# Changing an antibody Fv against a TPP-binding domain protein

The starting design was an antibody Fv modelled against a thiamine pyrophosphate enzyme TPP-binding domain-containing protein from a Gammaproteobacteria bacterium.

Target: MAAALQGAPEYVVCVDNKGYSASLELHKIYRSVPDVDAARDGDLRVVDESGEDYLFPSRMFEAINVPKRVHSAFQRAASL

Starting design: VH: QVQLQQPGAELVKPGASVKLSCKASGYTFIYLRINWVKQRPGQGLEWIGNILPIFGSTHYNEKFKNKATLTVDTSSSTAYMQLSSLTSDDSAVYYCANLNGSRDYWGQGTLVTVSA VL: DIVMTQAAPSVPVTPGESVSISCRSSKSSPQNGRKLLFYWFLQRPGQSPQLLIYRVSRRASGVPDRFSGSGSGTAFTLRISRVEAEDVGVYYCLQRHKGQYTFGAGTKLELK

Modelled complex:
């Protein structure tokens, strides 16, 4: 098993959603999922407002670190 | 090497349930969405639903919403699909697959035969 | 419900020939900046499907450059130049729309 915990940012904030308002809410925090092939293309794999993961230009986002409580809240929401 | 291992066959009776497994190896299981696809003999591909293991979040084809239940066990890197109230229409090959951009990985499929 | 139409159920070809396979969606998938909305797959006899094209026009890893995809909105085309024996099988399009995945019925490529 290749259980890498490092890589692409785990959380990003949407800093540009022009033309994307059905998928991304400006200044909202989203989870990103590592995707090396996407990264080569300048894209980031993000779980958007639909709850599905898609590729978006990385320029739409800025990586952030979240407090443990925020991380835990995202994990609890996924369990529902 | 990425692998999605599925059992080759399941023989089940009408009205019963079956739980199909898809054991993943060679990649970080929780990061890739697992799709389930049905193919009846001599027929095309039909999407059932998917699950993203890191969140456990699911999407279903409306046709299968009351037929299939998708779950994961992250500790064993295994995805499951339970099919309930089986009828002859459920006899098919069922694939699990990652559809992740530039690469895909497919299991070899499980042949489910519903027979009295 | 979305319907993906592949009008030709089969296409006979001669080795070395070029062929195009069409797929039409009953409803365009909202772009909204999303990528990974449209794919092409090949299923060879007795095998699992394999990805050929993603993002309408990008070749998947290991797919020869004789395969190319194009299209937009509701109309999509897979082109295979210089068809080889290994290209025999059924070609499926797939569209993602609001969390739903819909396959076309398939187009069988047969060599003569």
């Amino acid at each position: 098993m290749a259980a890498a915990l490092q890589g692409a940012p785990e959380y990003v904030v949407c800093v540009d959603n022009k033309g994307y308002s059905a998928s991304l809410e400006l200044h909202k925090i989203y989870r990103s999922v590592p995707d090396v092939d996407a990264a080569r293309d300048g894209d980031l794999r993000v779980v958007d407002e639909s709850g599905e993961d898609y590729l978006f230009p990385s320029r739409m986002f800025e990586a952030i670190n979240v407090p443990k409580r925020v991380h835990s809240a995202f994990q609890r929401a996924a369990s529902l | 090497q990425v692998q999605l291992q599925q059992p080759g066959a399941e023989l089940v009776k009408p009205g019963a349930s079956v739980k199909l497994s898809c054991k993943a190896s060679g990649y970080t299981f929780i990061y890739l969405r697992i799709n389930w696809v049905k193919q009846r003999p001599g027929q095309g591909l039909e999407w059932i639903g998917n699950i993203l293991p890191i969140f456990g979040s699911t999407h279903y084809n409306e046709k299968f919403k009351n037929k299939a239940t998708l779950t994961v066990d992250t500790s064993s890197s295994t995805a499951y699909m339970q099919l309930s109230s089986l009828t002859s229409d459920d006899s098919a090959v069922y694939y699990c697959a990652n559809l992740n951009g530039s690469r895909d990985y497919w299991g070899q499929g499980t042949l489910v035969t519903v027979s009295a | 419900d979305i319907v993906m139409t592949q009008a030709a159920p089969s296409v006979p070809v001669t080795p070395g020939e070029s062929v195009s396979i069409s797929c039409r969606s009953s409803k365009s998938s909202p772009q909204n900046g999303r990528k990974l909305l449209f794919y092409w797959f090949l299923q060879r006899p007795g095998q699992s499907p394999q990805l050929l094209i993603y993002r309408v026009s990008r070749r998947a890893s290991g797919v020869p450059d004789r395969f190319s995809g194009s299209g937009s909105g509701t109309a999509f085309t897979l082109r295979i130049s210089r068809v080889e024996a290994e290209d025999v099988g059924v070609y499926y399009c797939l569209q993602r729309h609001k969390g739903q995945y819909t396959f076309g019925a398939g187009t069988k490529l047969e060599l003569k």

All structures and outcomes here came from computation, not from experiments. Numbering is sequential along each chain and follows no antibody scheme.

The Fv sat across the target strand running from G51 to F56. Heavy R33 and light R96 formed salt bridges with its D53 and E52, respectively, while light CDR1 covered its Y54, L55 and F56. Heavy Y31 and F55 lay against a largely nonpolar patch including target V33, P34 and V47, and heavy R103 paired with target D37.

## Heavy F55Y

Heavy F55, in CDR2, rested against target R31, V47 and A78. The tyrosine variant scored above the start and became the running best. Its ring contacted target R31, V33 and V47, and it gained a hydrogen bond to the S32 backbone. The hydroxyl probably added a polar anchor without sacrificing aromatic packing.

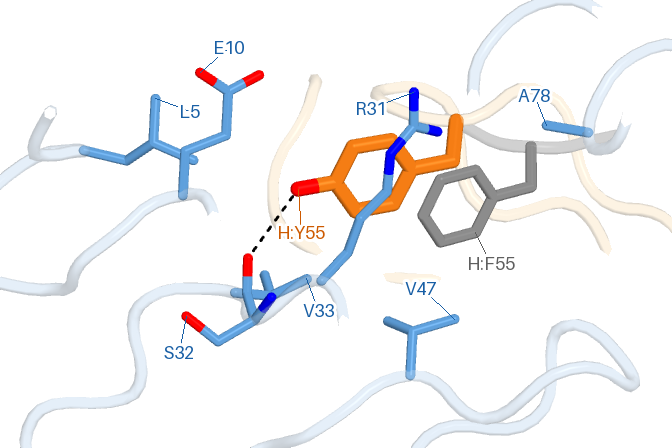
Heavy F55Y near target R31, S32, V33 and V47, with the old side chain gray, the new one orange and target residues blue. Each close-up shows one of several predicted models, with close polar atoms joined by dashes; only those that persist from model to model count as bonds in the text.

## Heavy Y55N and light R34Y/Y101F

Heavy Y55 held the site just described. Light R34 paired with target D48 and lay against S23, Y54 and F56, while light Y101 grazed target E52. This variant scored far below the running best. It could not be placed reliably, so losing the heavy-chain ring and the salt bridge is only a plausible explanation.

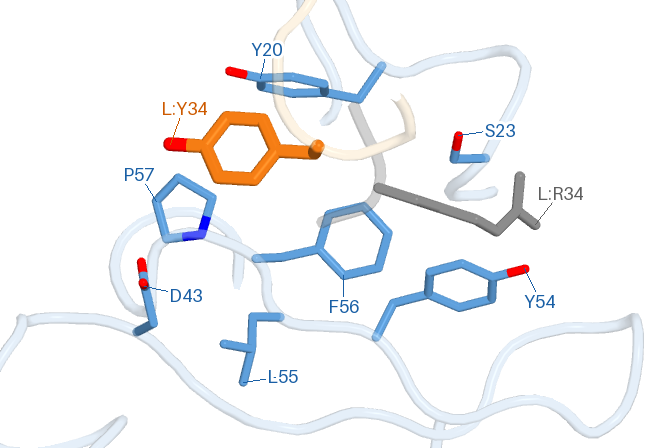
Light R34Y with target S23, Y54, L55 and F56.

## Light L36Q

Light L36, in CDR1, leaned on target L55. With glutamine there, the design scored below the running best. The new side chain found no lasting partner, and the bridge from heavy R103 to target D37 also disappeared. In this version of the loop, glutamine apparently could not replace the leucine contact.

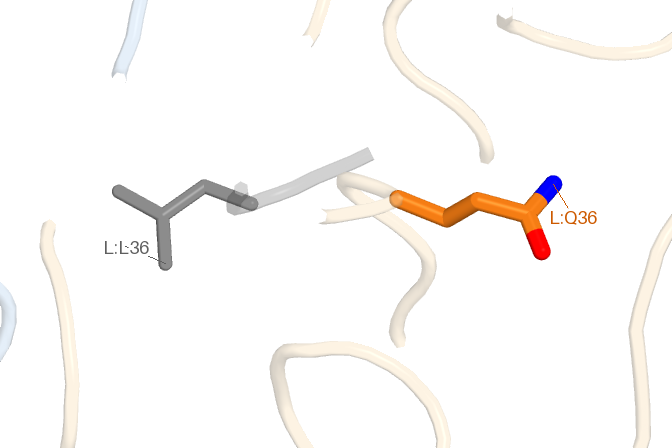
Light L36Q, with the old binder laid onto the new pose and no target residue close enough to draw.

## Heavy T28A/Y55D and light N32P/G33H

Heavy T28 hydrogen-bonded to target Q6, and heavy Y55 to the target S32 backbone. Light N32 met target A22 and S23, while light G33 skimmed target Y20, L55 and F56. Together the changes scored far below the running best. No dependable pose emerged. Putting a charge beside valines or constraining the loop with proline could have hurt, but neither was tested alone.

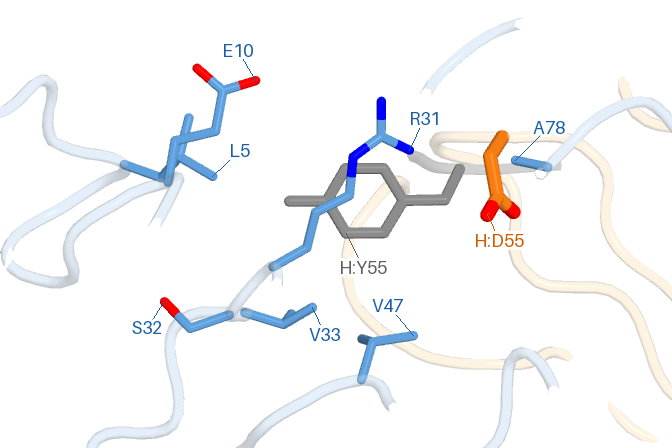
Heavy Y55D, laid onto the earlier pose, with target R31, S32, V33 and V47.

## Heavy Y31F

Heavy Y31, in CDR1, spanned target L5, Q6, V33 and P34. Removing its hydroxyl gave a score below the running best. Phenylalanine retained only V33 and P34, suggesting that tyrosine's extra reach toward the target's N-terminal segment mattered.

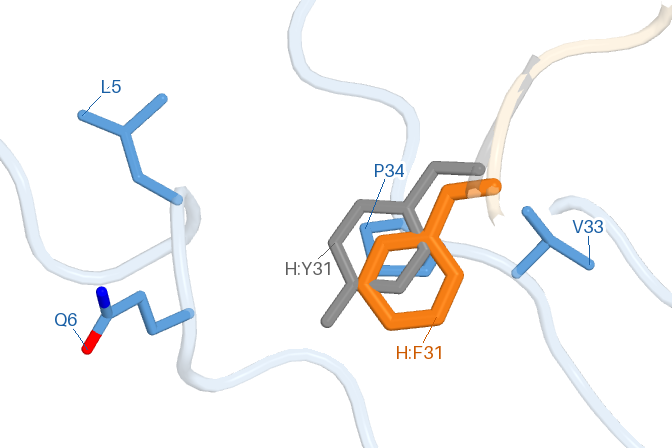
Heavy Y31F with target L5, Q6, V33 and P34.

## Light G99R

Light G99, in CDR3, made only glancing contact with target E52 and Y54. Arginine scored far below the running best. The model gave no trustworthy placement, so contacts cannot explain the drop. The loop may need glycine's small size or backbone freedom, even with an acidic partner nearby.

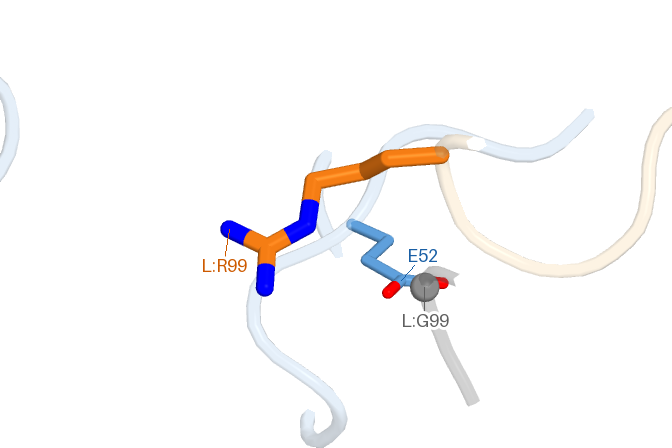
Light G99R with target E52.

## Heavy S57I and light N32D/G33I/L36E

Heavy S57 hydrogen-bonded to the target G51 backbone. In light CDR1, N32 met target A22 and S23, G33 lay at the fringe of the interface, and L36 touched target L55. The combination scored far above the running best and was carried forward whole.

Heavy I57 settled against target G51 and A78, and light D32 hydrogen-bonded to target S23. Light I33 and E36 had no consistent partners. Elsewhere, heavy R33 gained a salt bridge to target E52, though heavy T28 and S102 lost their hydrogen bonds. The added nonpolar packing and charge pairing may have outweighed the losses, but no single change can take the credit.

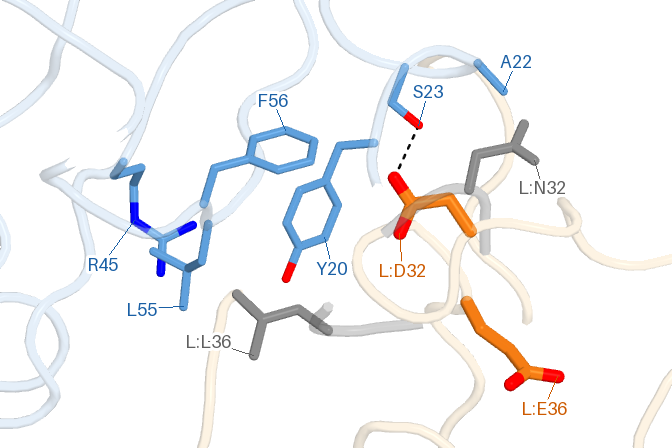
Light N32D/L36E with target Y20, A22, S23, R45, L55 and F56.

## Heavy Y55F/T58I/R103G

Heavy Y55 still bonded to the target S32 backbone, heavy T58 brushed target S79, and heavy R103 paired with target D37. The variant scored below the running best. Phenylalanine stayed against target R31 and V47 without the hydrogen bond, and neither other new residue engaged the target. The missing hydrogen bond and salt bridge were both likely costs.

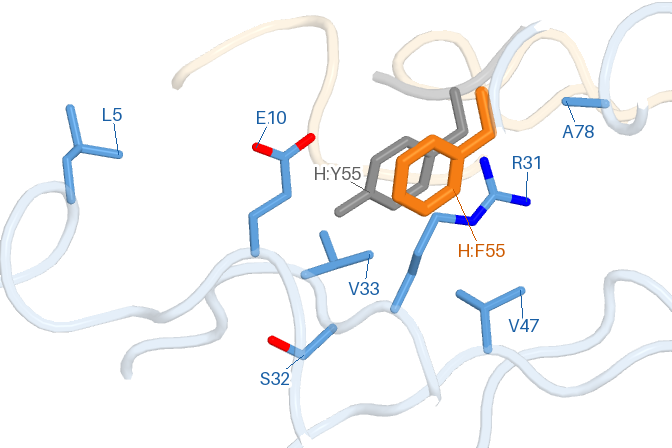
Heavy Y55F with target R31, S32, V33 and V47.

## Heavy Y55K/I57L/S102R

Heavy Y55 lay against target R31 and V47, heavy I57 covered target G51 and A78, and heavy S102 just reached target D37. The resulting score fell far below the running best.

The Fv moved. Heavy K55 bonded to the backbones of target E49 and A77, heavy L57 only grazed target S50, and heavy R102 paired with target D41. Meanwhile, heavy R33 lost its links to target G51 and D53. The new polar contacts probably could not repay that disruption at the centre.

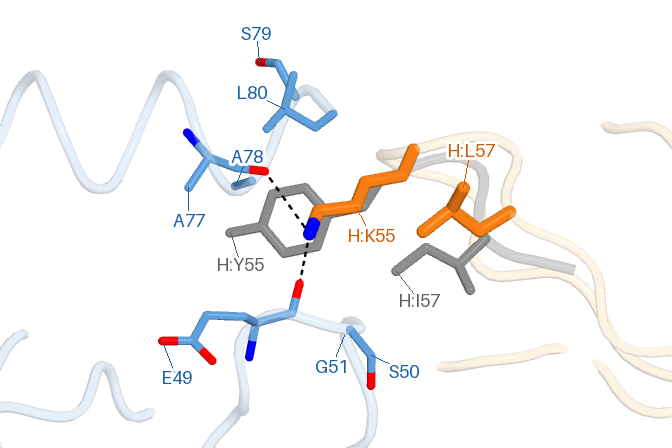
Heavy Y55K/I57L near target E49, S50, G51, A77 and A78, with the old binder laid onto the new pose.

## Heavy Y31L

The heavy Y31 side chain still stretched across target L5, Q6, V33 and P34. Leucine in its place scored below the running best. It reached only P34. As with phenylalanine, hydrophobicity alone seemed a poor substitute for tyrosine's coverage.

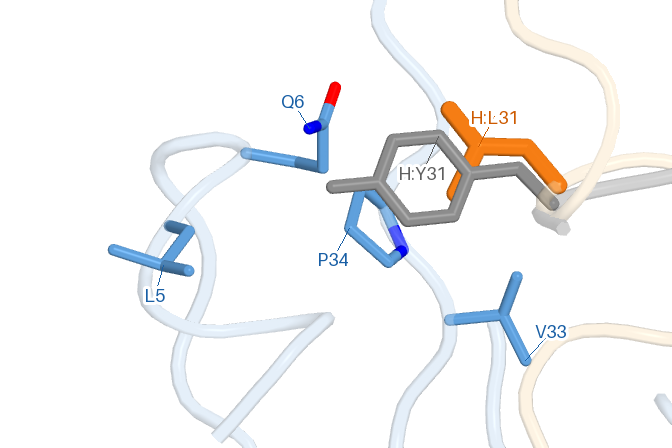
Heavy Y31L with target L5, Q6, V33 and P34.

## Light D32N

Light D32 sat against target S23 and hydrogen-bonded to it. Restoring asparagine scored about level with the running best, which kept aspartate. The amide also bonded to S23, so the negative charge appeared unnecessary.

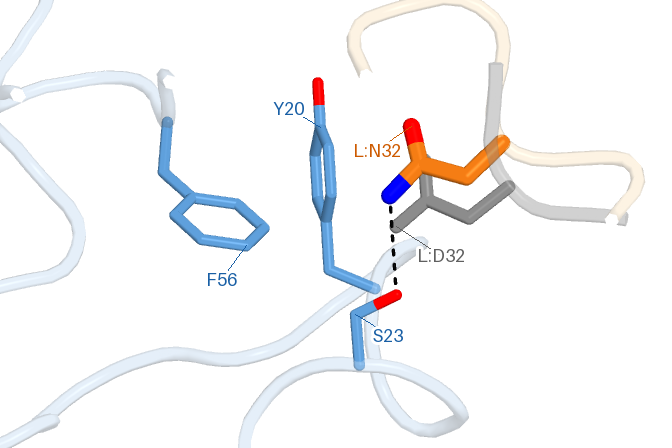
Light D32N with target Y20, S23 and F56.

## Heavy G56D and light E36Q/Y101R

Heavy G56 skimmed target A78 and S79, light E36 had no regular partner, and light Y101 hardly reached target E52. This variant scored above the running best and replaced it.

Light R101 formed a salt bridge with target E52. Light Q36 lay against target Y54 and L55 and bonded to the L55 backbone, while light I33 now met target Y54 and F56. Heavy D56 remained peripheral. The light-chain contacts offer a likely explanation, although the changes were not separated. Glutamine at light 36 had scored below leucine earlier, but here it replaced glutamate and had different neighbours.

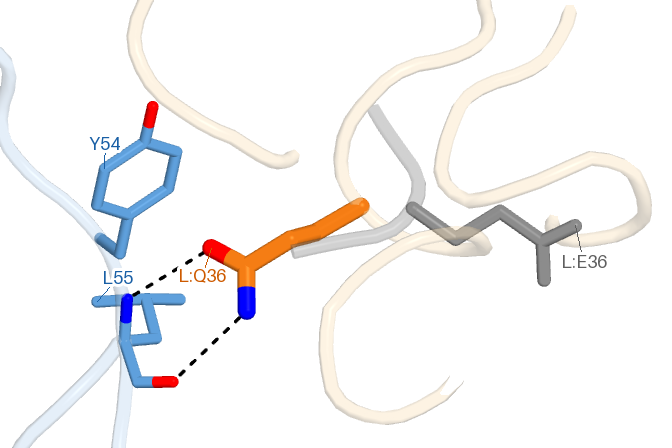
Light E36Q near target Y54 and L55, with the old binder laid onto the new pose.

## Heavy L52I/Y55A/I57S and light G99D

Heavy L52 lightly touched target V33 and V47, while heavy Y55 and I57 covered target R31, V33, V47, G51 and A78 between them. Light G99 bordered target E52. These changes left the design scoring far below the running best.

The Fv adopted a different position, with heavy I52 and S57 disengaged and heavy A55 only brushing target A78. Light D99 pressed against target E52. Lost heavy CDR2 packing and repulsion between the acids could both have contributed.

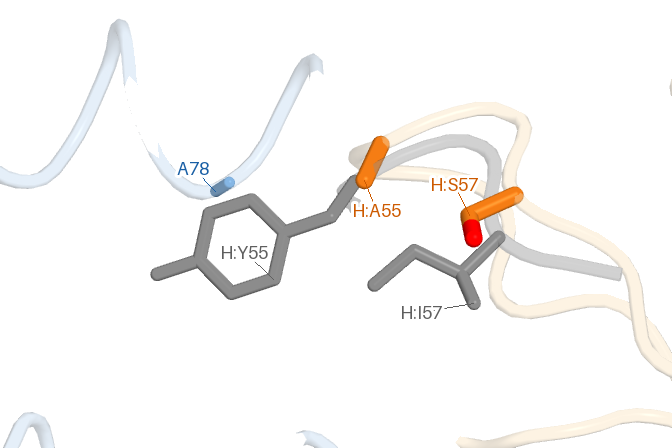
Heavy Y55A/I57S near target A78, with the old binder laid onto the new pose.

## Heavy R33Q

Heavy R33, in CDR1, bridged target E52 and D53 and bonded to the G51 backbone. On its own, the change to glutamine scored far below the running best. The new residue kept only a hydrogen bond to D53. A shorter, neutral side chain apparently could not serve these adjacent acids as arginine's broad, charged tip had.

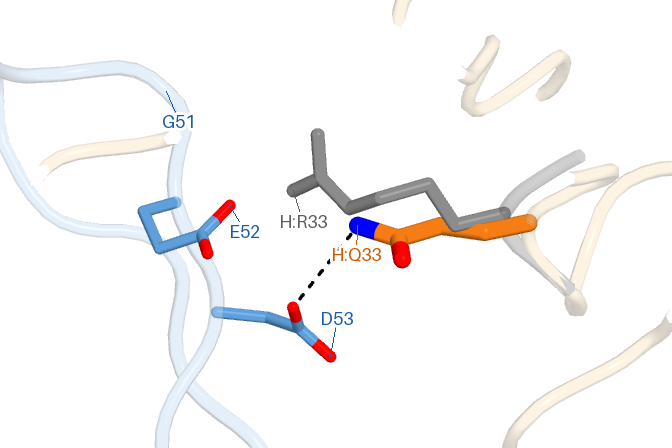
Heavy R33Q with target G51, E52 and D53.

## Heavy D56Y

Heavy D56 made marginal contact with target A78. Tyrosine scored about the same as the running best and was not kept. It merely grazed target S79, suggesting that this edge position contributed little.

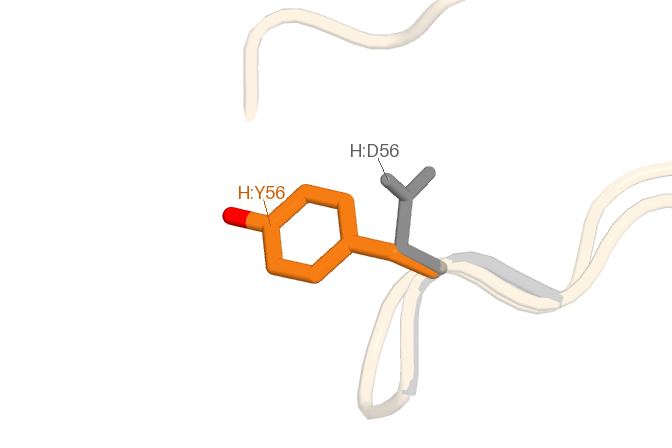
Heavy D56Y, with no target residue close enough to draw.

## The final design and what the target wants

The overall best carried heavy F55Y/G56D/S57I and light N32D/G33I/L36Q/Y101R. It scored far above the start, with a confidently predicted interface.

Final design: VH: QVQLQQPGAELVKPGASVKLSCKASGYTFIYLRINWVKQRPGQGLEWIGNILPIYDITHYNEKFKNKATLTVDTSSSTAYMQLSSLTSDDSAVYYCANLNGSRDYWGQGTLVTVSA VL: DIVMTQAAPSVPVTPGESVSISCRSSKSSPQDIRKQLFYWFLQRPGQSPQLLIYRVSRRASGVPDRFSGSGSGTAFTLRISRVEAEDVGVYYCLQRHKGQRTFGAGTKLELK

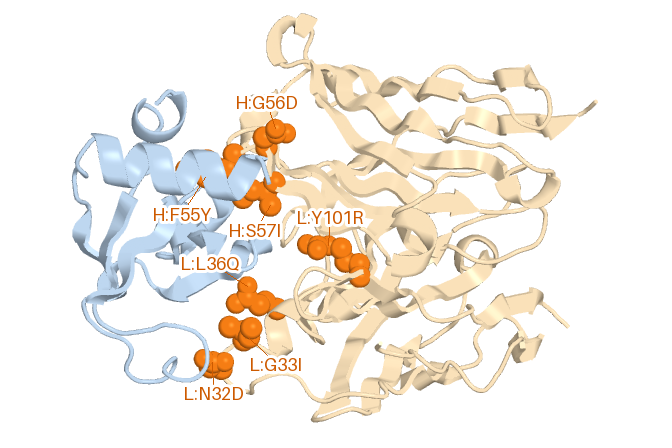
The final complex, with the target pale blue, the binder pale orange and side chains that differ from the start as orange spheres.

The predictions favor arginines around target E52 and D53. The evidence is strongest for heavy R33, with light R96 and R101 also pairing with E52. Around target V33, they favor tyrosines at heavy 31 and 55, the first reaching toward target Q6 and the second bonding to the target S32 backbone.

Support from combined changes is less specific. It points to a nonpolar side chain such as isoleucine at heavy 57, arginine at heavy 103 facing target D37, and light I33 with Q36 over target Y54 to F56. Light 32 accepted either aspartate or asparagine as a partner for target S23, and heavy 56 either aspartate or tyrosine.

The models argue against neutralizing heavy R33, trimming either tyrosine, or replacing light G99 with a charged residue. Positive charge appears useful on this acidic surface only where it fits without disturbing the central contacts.